# Reading mutations in a minibinder against HPr

The target is the bacterial phosphocarrier protein HPr: MYSKNVTITNPTGLHARPASQFVQTAAKFASEILLVKNGNEINAKSIMGVMAGGLSQGTEIEIRANGADEQEAVDTLAALIENGFGE

The starting binder has 91 residues: SEEELEELSDEELIRDLGVDPGEDPREIRLLINLIRKIHEELGISTRLIAEAYRRSPEFRDRNPIEVLENAEDFEEFMELIEEMNREYRAQ

Folding the sequences together gives this model.
């Protein structure tokens, strides 16, 4: 298991287009991937879960992955969030 | 605002999207929250979103929970509703 804490930086957060990009990227990895917000677990491969998660600008989340590619998965997704999805 | 007058109720969304009444209530709630989030972030009315789904040959006979949970289908649907919204505003 591997994890990182990140803070969402883009003004709109994980709304429709950033959420789609995030989920499509997460789906490329074999690992199980969760986003943890205030102790609540969100499936990173679920568009509905990510969209419903209240993942607005300034929200701190833990990206947690478990699997053969867990480190690459976390690092890639953390970079997407830290780069603000090009916003 | 007038956008609130165009919003569908939860029951209207369930009906107009063609949601199977036997679906898991938690998944139905997530779907409704997704539709409302699209409205809030992009300004596209919930009535237009439901109409787009119901009238689309690619989507109308498919389970909206399954379709909109698939990221590729979701992205295609987003393109559809954005196009329909542009046409609506041009009138």
């Amino acid at each position: 298991m591997y994890s990182k804490n990140v803070t969402i930086t883009n003004p709109t957060g994980l709304h429709a287009r950033p959420a789609s990009q995030f989920v499509q990227t997460a789906a490329k990895f074999a690992s199980e991937i969760l986003l943890v917000k205030n102790g609540n677990e969100i499936n990173a491969k679920s568009i509905m879960g990510v969209m419903a998660g209240g993942l607005s600008q300034g929200t701190e989340i833990e990206i947690r992955a478990n699997g053969a590619d867990e480190q690459e998965a976390v690092d890639t997704l953390a970079a997407l969030i830290e780069n603000g999805f090009g916003e | 605002s007038e956008e609130e007058l165009e919003e569908l109720s939860d029951e209207e969304l369930i009906r107009d999207l063609g949601v199977d009444p036997g679906e898991d209530p938690r998944e139905i709630r997530l779907l409704i929250n997704l539709i409302r989030k699209i409205h809030e972030e992009l300004g596209i009315s919930t009535r237009l979103i439901a109409e787009a789904y119901r009238r689309s040959p690619e989507f109308r006979d498919r389970n909206p929970i399954e379709v909109l949970e698939n990221a590729e289908d979701f992205e295609e649907f987003m393109e559809l509703i954005e196009e329909m919204n542009r046409e609506y505003r041009a009138q």

The site on HPr spans two helical stretches, one bearing Ala16, Arg17, Ser20, Val23 and Gln24, the other Ile47, Met48, Gly49, Met51 and Ala52. His15, Lys45 and Ser46 lie in adjoining loops. All structures and binding outcomes here are computational estimates, and none has been measured.

At the start, the binder's helix 3 lays Leu30, Leu31 and Leu34 against HPr Met48, with Lys37 and Glu41 farther along the interface. Helix 5 presents Glu69 to HPr Ser46, and helix 6 faces the target from Ala16 to Gln24. Every mutation is in the binder, and each mutant is compared with the parent sequence, meaning the best design so far.

## Ala71Gly, Phe74Ile and Glu82Asn

What happens when helix 6 takes Ala71Gly, Phe74Ile and Glu82Asn?

Result: The mutant ranks far worse and cannot be placed reliably on HPr. In the parent, Ala71 touches HPr Gln24, Phe74 rests against HPr Ala16, Ser20 and Ile47, and Glu82 pairs with HPr Arg17. Reduced packing, lost charge and a helix loosened by glycine could all contribute.

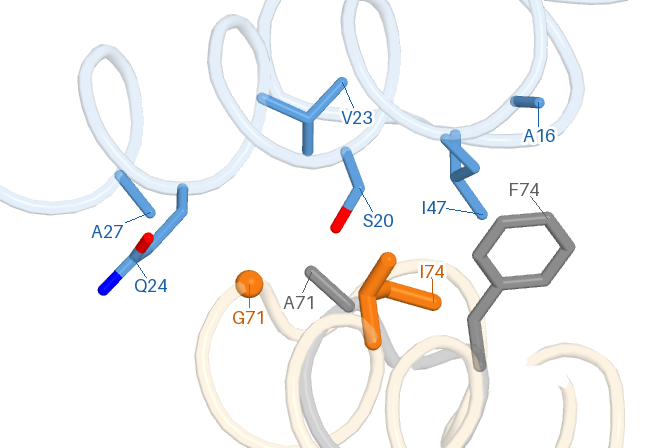
Phe74Ile and Ala71Gly near HPr Ala16, Ser20, Gln24 and Ile47, with old side chains gray, new ones orange and target residues blue. Only one of the repeated predictions is pictured each time, with dashes for its possible hydrogen bonds; the description keeps to bonds found in a majority of the models.

## Met78Tyr

Does an aromatic ring in helix 6, through Met78Tyr, make a difference?

Result: It ranks about the same, and the parent sequence stays. Methionine and tyrosine both lie against HPr Ala16, so the ring appears to add little.

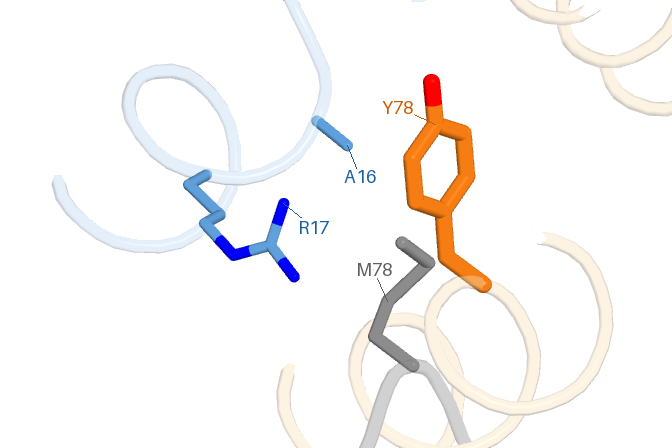
Met78Tyr beside HPr Ala16 and Arg17.

## Glu41Leu, Glu75Leu and Glu82Asn

What follows from removing negative charge with Glu41Leu, Glu75Leu and Glu82Asn?

Result: This is a far poorer predicted binder, with no dependable bound structure. The parent's Glu41 hydrogen-bonds to the backbone of HPr Ala16, Glu75 bonds to HPr Gln24, and Glu82 forms a salt bridge with HPr Arg17. Leucine side chains cannot hydrogen-bond and asparagine is uncharged, though which change matters most is unresolved.

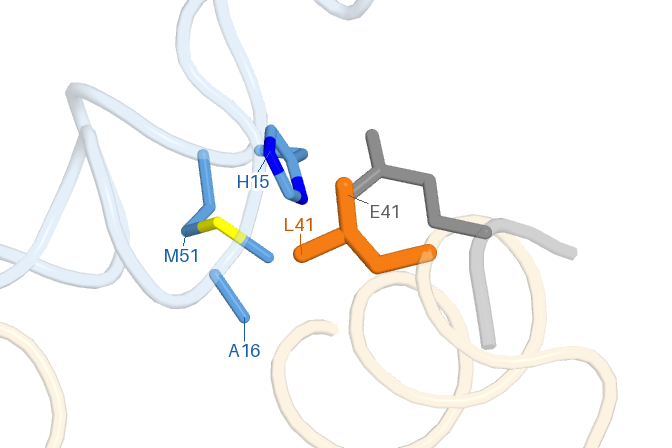
Glu41Leu, laid onto the parent's pose, near HPr His15, Ala16 and Met51.

## Leu31Val, Ile65Leu and Glu72Leu

How do Leu31Val, Ile65Leu and Glu72Leu fare, in helices 3, 5 and 6?

Result: By the model, the mutant is far less likely to bind, and its placement is uncertain. Leu31 normally meets HPr Met48, while Ile65 and Glu72 only graze HPr Met48 and Gln24, respectively. Valine may fall short of the methionine, but its effect is not isolated.

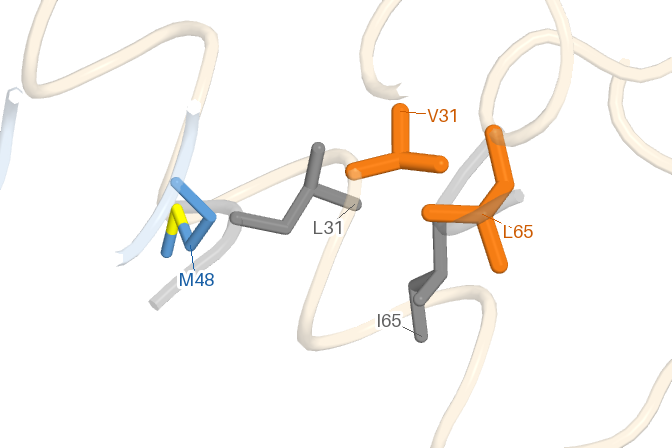
Leu31Val and Ile65Leu around HPr Met48.

## Glu69Ile, Ala71Asn and Phe74Leu

What should we expect from Glu69Ile in helix 5 with Ala71Asn and Phe74Leu in helix 6?

Result: The combination ranks far worse and yields no trustworthy complex. Isoleucine cannot reproduce Glu69's hydrogen bond to HPr Ser46. Asparagine also adds bulk near HPr Gln24, and leucine offers less surface than Phe74's ring, so several causes are plausible.

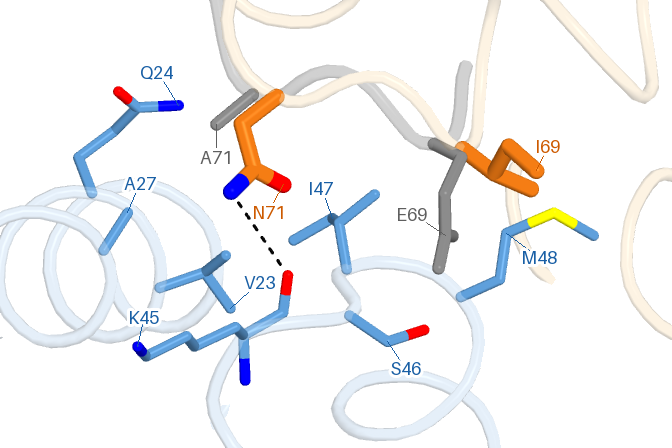
Ala71Asn and Glu69Ile near HPr Gln24, Ser46, Ile47 and Met48.

## Leu34Thr, Arg55Glu and Glu75Ser

Where do Leu34Thr, Arg55Glu and Glu75Ser, in helices 3, 4 and 6, leave the design?

Result: It is about as likely to bind, by the model, and the mutations are not kept. Thr34 retains leucine's contacts with HPr Met48 and Met51, and position 55 has no lasting partner either way. Ser75 gives up the hydrogen bond to HPr Gln24, while Phe74 gains contact with HPr Met51. That bond seems dispensable, or its loss is offset.

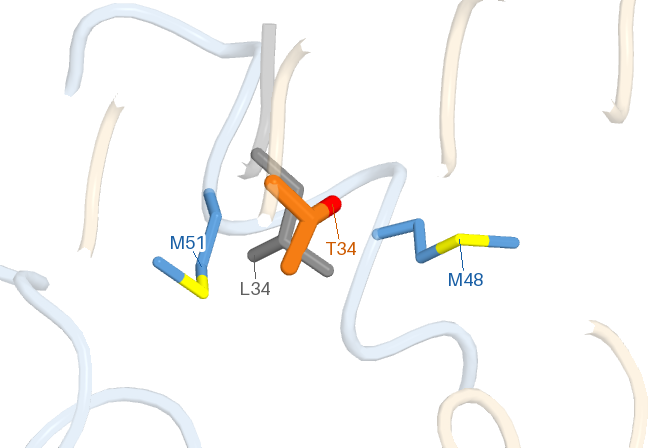
Leu34Thr against HPr Met48 and Met51.

## Lys37Tyr, Glu69Gln and Asn70Asp

Suppose Lys37Tyr and Glu69Gln join the loop mutation Asn70Asp: what then?

Result: The mutant is a much poorer predicted binder, without a reliable pose. The parent's Lys37 lies against HPr Met51 and hydrogen-bonds to its backbone, Glu69 bonds to HPr Ser46, and Asn70 has no steady partner. A rigid ring at 37 or a neutral amide at 69 may disturb these interactions.

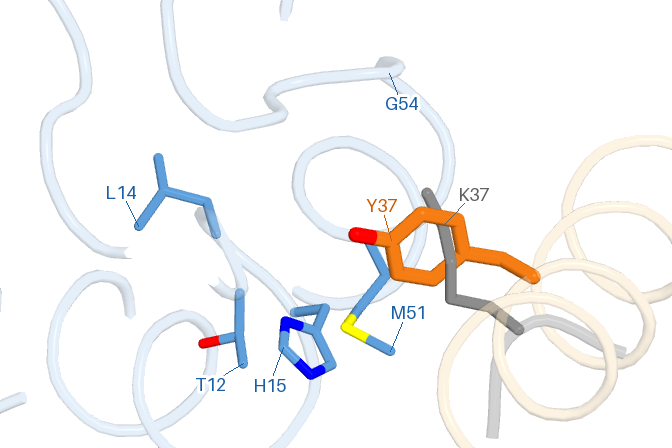
Lys37Tyr near HPr Leu14, His15 and Met51.

## Glu69Ala

What does Glu69Ala do on its own?

Result: It ranks worse, and the bound arrangement becomes uncertain. Alanine cannot make glutamate's hydrogen bond to HPr Ser46 and has less surface to offer HPr Met48. This suggests that the side chain at 69 helps position the binder.

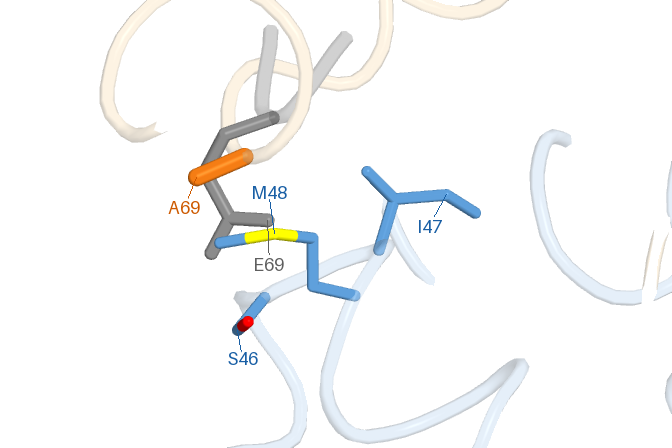
Glu69Ala beside HPr Ser46, Ile47 and Met48.

## Glu69Asp

And Glu69Asp, which keeps the charge on a side chain one carbon shorter?

Result: This is a far better predicted binder and becomes the parent sequence. Asp69 keeps the hydrogen bond to HPr Ser46 and the packing against Ser46 and Met48. It adds hydrogen bonds to the backbone of HPr Ile47 and Met48, plus a main-chain bond of its own to Ile47.

Backbone NH groups at the start of a helix lack partners within it and welcome a carboxylate. The shorter acid probably satisfies them while letting the two backbones approach.

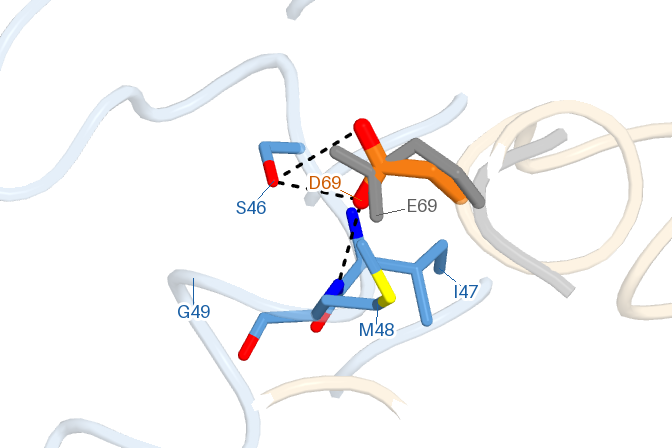
Glu69Asp beside HPr Ser46, Ile47, Met48 and Gly49.

## Lys37Phe

With Asp69 in place, how does helix 3 respond to Lys37Phe?

Result: The mutant ranks far worse. Phenylalanine touches HPr Met51 as lysine does, but Leu31 loses HPr Met48, and Glu41 loses both HPr His15 and its bond to the Ala16 backbone. The ring apparently keeps a local contact at the expense of others along the helix.

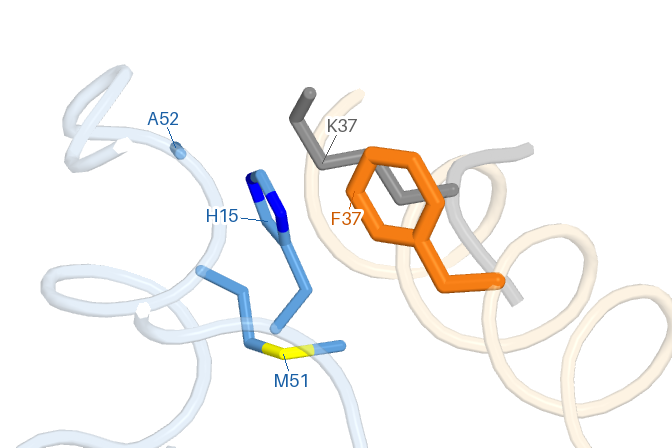
Lys37Phe near HPr His15, Met51 and Ala52.

## Leu13Ile, Leu34Thr and Val67Ala

What if Leu34Thr comes with Leu13Ile in helix 2 and Val67Ala in helix 5?

Result: Binding is far less likely, by the model. Position 34 trades HPr Ile47 for Met48 while keeping Met51, Phe74 gains HPr Met51, and Asp69 loses its main-chain bond to HPr Ile47. Positions 13 and 67 make no steady target contact. Since Leu34Thr is tolerated in an earlier combination, either its context matters or the other mutations alter the binder's own packing.

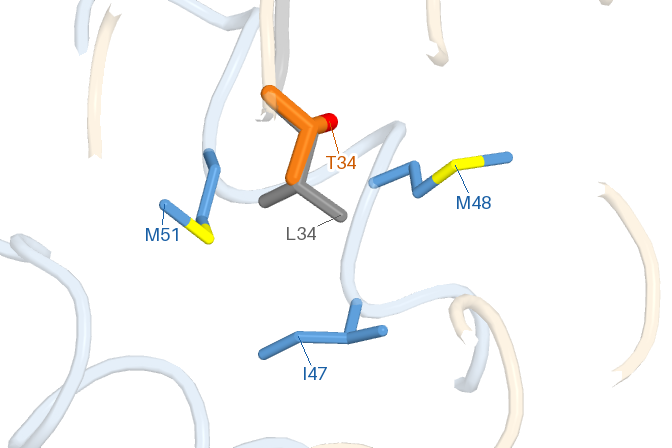
Leu34Thr among HPr Ile47, Met48 and Met51.

## Ala71Val

What does a larger hydrophobic side chain, Ala71Val, do in helix 6?

Result: It makes a far poorer predicted binder. In this parent, Ala71 nestles against HPr Val23, Gln24 and Ile47, whereas valine meets Ser20, Val23 and Gln24. Leu34's contact and Asp69's main-chain bond with HPr Ile47 disappear, and Phe74 exchanges HPr Ser20 for Met51. The branched side chain probably wedges the binder out of position.

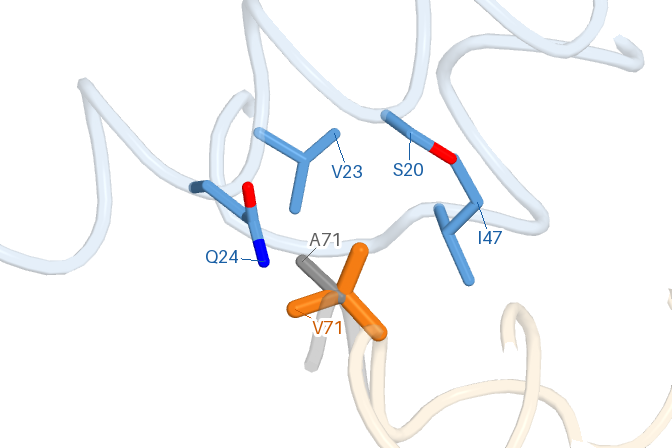
Ala71Val facing HPr Ser20, Val23, Gln24 and Ile47.

## Leu30Ile, Ile65Thr and Glu75Asp

How would you rank Leu30Ile, Ile65Thr and Glu75Asp, spread over helices 3, 5 and 6?

Result: Together they rank far worse. Ile30 keeps HPr Met48 and adds Ala52, while Thr65 and Asp75 turn glancing contacts into packing against HPr Met48 and Gln24, respectively. Yet Asp69's main-chain bond to HPr Ile47 is lost, which may outweigh those additions.

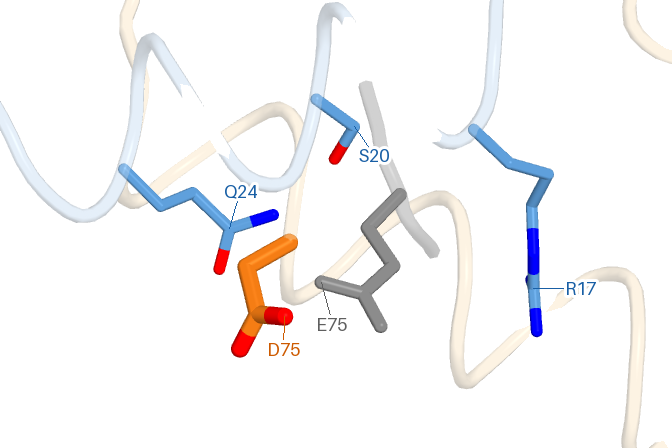
Glu75Asp near HPr Arg17, Ser20 and Gln24.

## Glu41Phe, Asn70Asp and Glu75Ser

What comes of combining Glu41Phe, Asn70Asp and Glu75Ser?

Result: The mutant is much less likely to bind, by the model. Phe41 still meets HPr His15 but lacks glutamate's bond to the Ala16 backbone. Position 70 loses a faint contact with HPr Ile47, Asp69 loses its main-chain bond to that residue, and position 75 remains peripheral. The missing hydrogen bonds are a plausible cause.

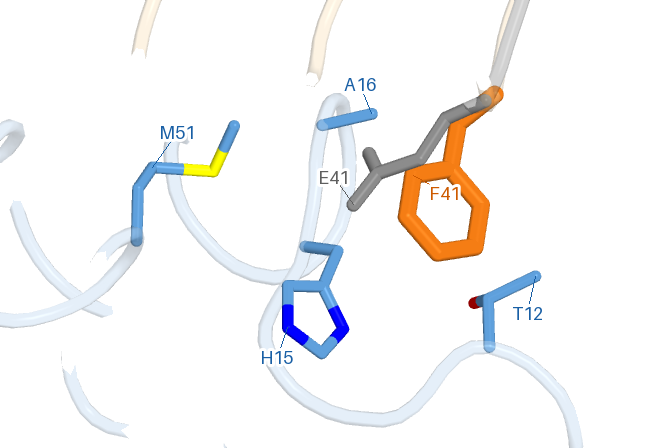
Glu41Phe near HPr His15, Ala16 and Met51.

## Lys37His, Phe74His and Glu75Gln

How do Lys37His, Phe74His and Glu75Gln affect the design?

Result: It ranks far worse, with no convincing placement on the target. The parent's Lys37 lies against HPr Met51 and Phe74 against HPr Ser20 and Ile47, while Glu75 only brushes the surface. Polar histidines may suit the methionine and isoleucine poorly.

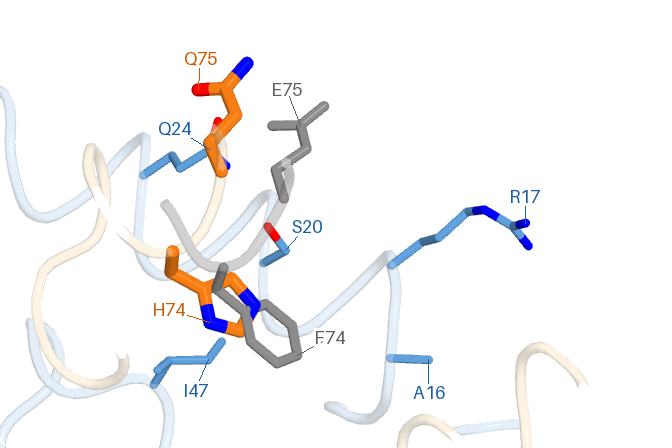
Phe74His and Glu75Gln near HPr Arg17, Ser20, Gln24 and Ile47.

## Asn33Trp, Lys37Phe and Glu41His

What happens when Asn33Trp, Lys37Phe and Glu41His line helix 3 with rings?

Result: This is a much poorer predicted binder. Trp33 presses against HPr Met51 and Ala52, which asparagine only skims, and Phe37 reaches HPr His15 as well as Met51. However, His41 holds neither of glutamate's partners, HPr His15 and Ala16, and Leu34 loses HPr Ile47. The extra packing seems not to compensate.

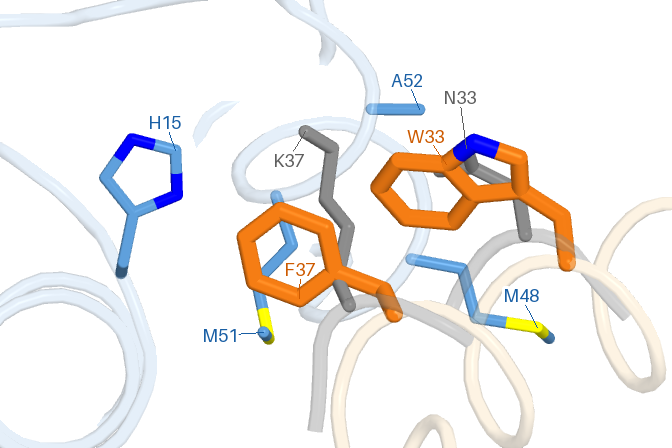
Lys37Phe and Asn33Trp near HPr His15, Met48, Met51 and Ala52.

## Glu41Asp, Met78Leu and Glu79Asp

What about Glu41Asp in helix 3 with Met78Leu and Glu79Asp in helix 6?

Result: The mutant ranks better, and all three mutations join Asp69 in the parent sequence. Asp41 preserves the contact with HPr His15 and the bond to the Ala16 backbone. Leu78 settles against HPr Ala16 and Arg17, where methionine only grazes Ala16. Position 79, previously without a steady partner, forms a salt bridge with HPr Arg17. Closer engagement of that arginine may explain the gain, though no single mutation can be credited.

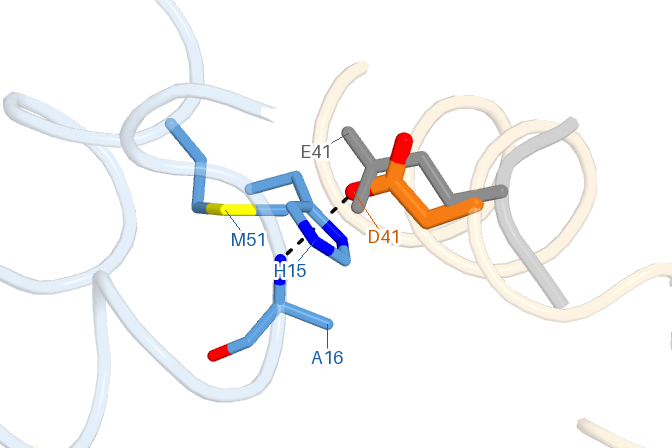
Glu41Asp near HPr His15, Ala16 and Met51.

## Asp41Leu, Glu75Tyr and Leu78Lys

How does this parent take Asp41Leu, Glu75Tyr and Leu78Lys?

Result: By the model, it becomes far less likely to bind, and no reliable complex emerges. Leucine cannot make Asp41's bond to HPr Ala16, and tyrosine replaces a glutamate now hydrogen-bonded to HPr Ser20. Lys78 would also bring positive charge beside HPr Arg17, possibly repelling it.

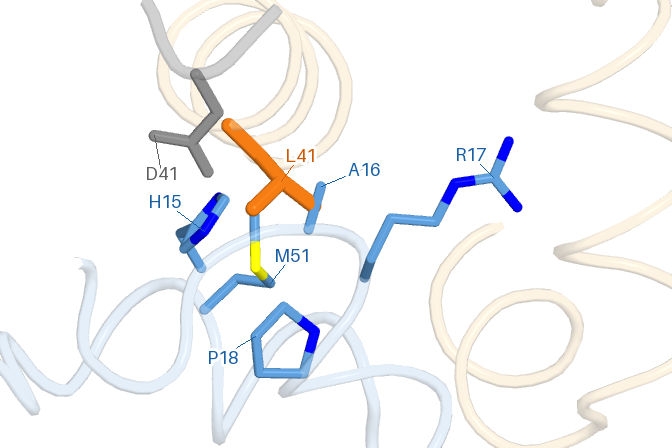
Asp41Leu, laid onto the parent's pose, near HPr His15, Ala16 and Arg17.

## Glu72Gln

Does swapping acid for amide in helix 6, with Glu72Gln, matter?

Result: The mutant is a comparable predicted binder, and the parent sequence stands. Packing against HPr Gln24 fades to a light touch, suggesting that neither this contact nor the charge contributes much.

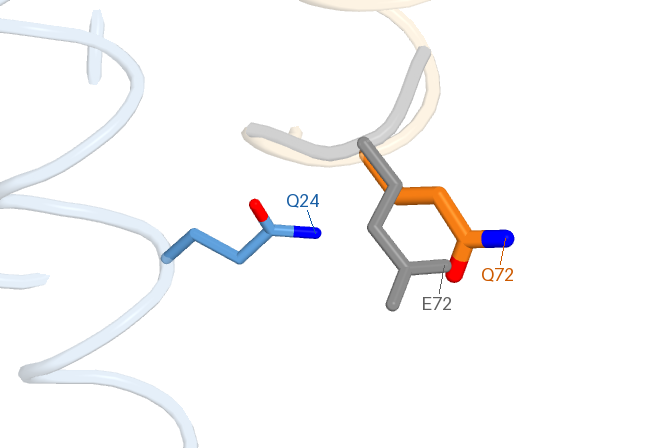
Glu72Gln beside HPr Gln24.

## What HPr wants from a binder

The best design carries Glu41Asp, Glu69Asp, Met78Leu and Glu79Asp, ranks far better than the start, and has a confidently predicted interface: SEEELEELSDEELIRDLGVDPGEDPREIRLLINLIRKIHEDLGISTRLIAEAYRRSPEFRDRNPIEVLDNAEDFEEFLDLIEEMNREYRAQ

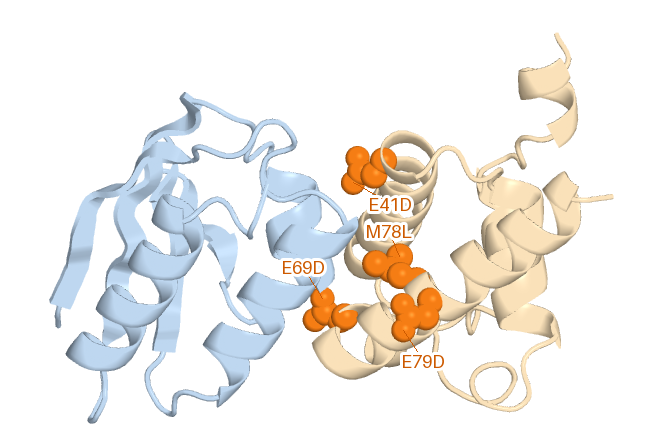
The final complex, with HPr pale blue, the binder pale orange and side chains that differ from the start as orange spheres.

The predictions most clearly favor aspartate at binder position 69, bonded to HPr Ser46 and the backbone of Ile47 and Met48. They also favor an acid at 41 for the backbone of HPr Ala16. Around HPr Arg17, the preferred arrangement has Leu78 packing beside salt bridges from Asp79 and Glu82, although the support comes from combined mutations.

Between these polar anchors, the favored binder covers HPr Ile47, Met48 and Met51 with Leu30, Leu34, Lys37 and Phe74, and keeps a small alanine at 71. Glutamine at 72 is tolerated, as is serine at 75 in one combination.

The predictions argue against added bulk at 71, rings at 37, and removing the acid at 41 or 69. Several poorer mutants gain packing while losing a hydrogen bond to the target's backbone, so judge each mutation by its effect on the whole interface.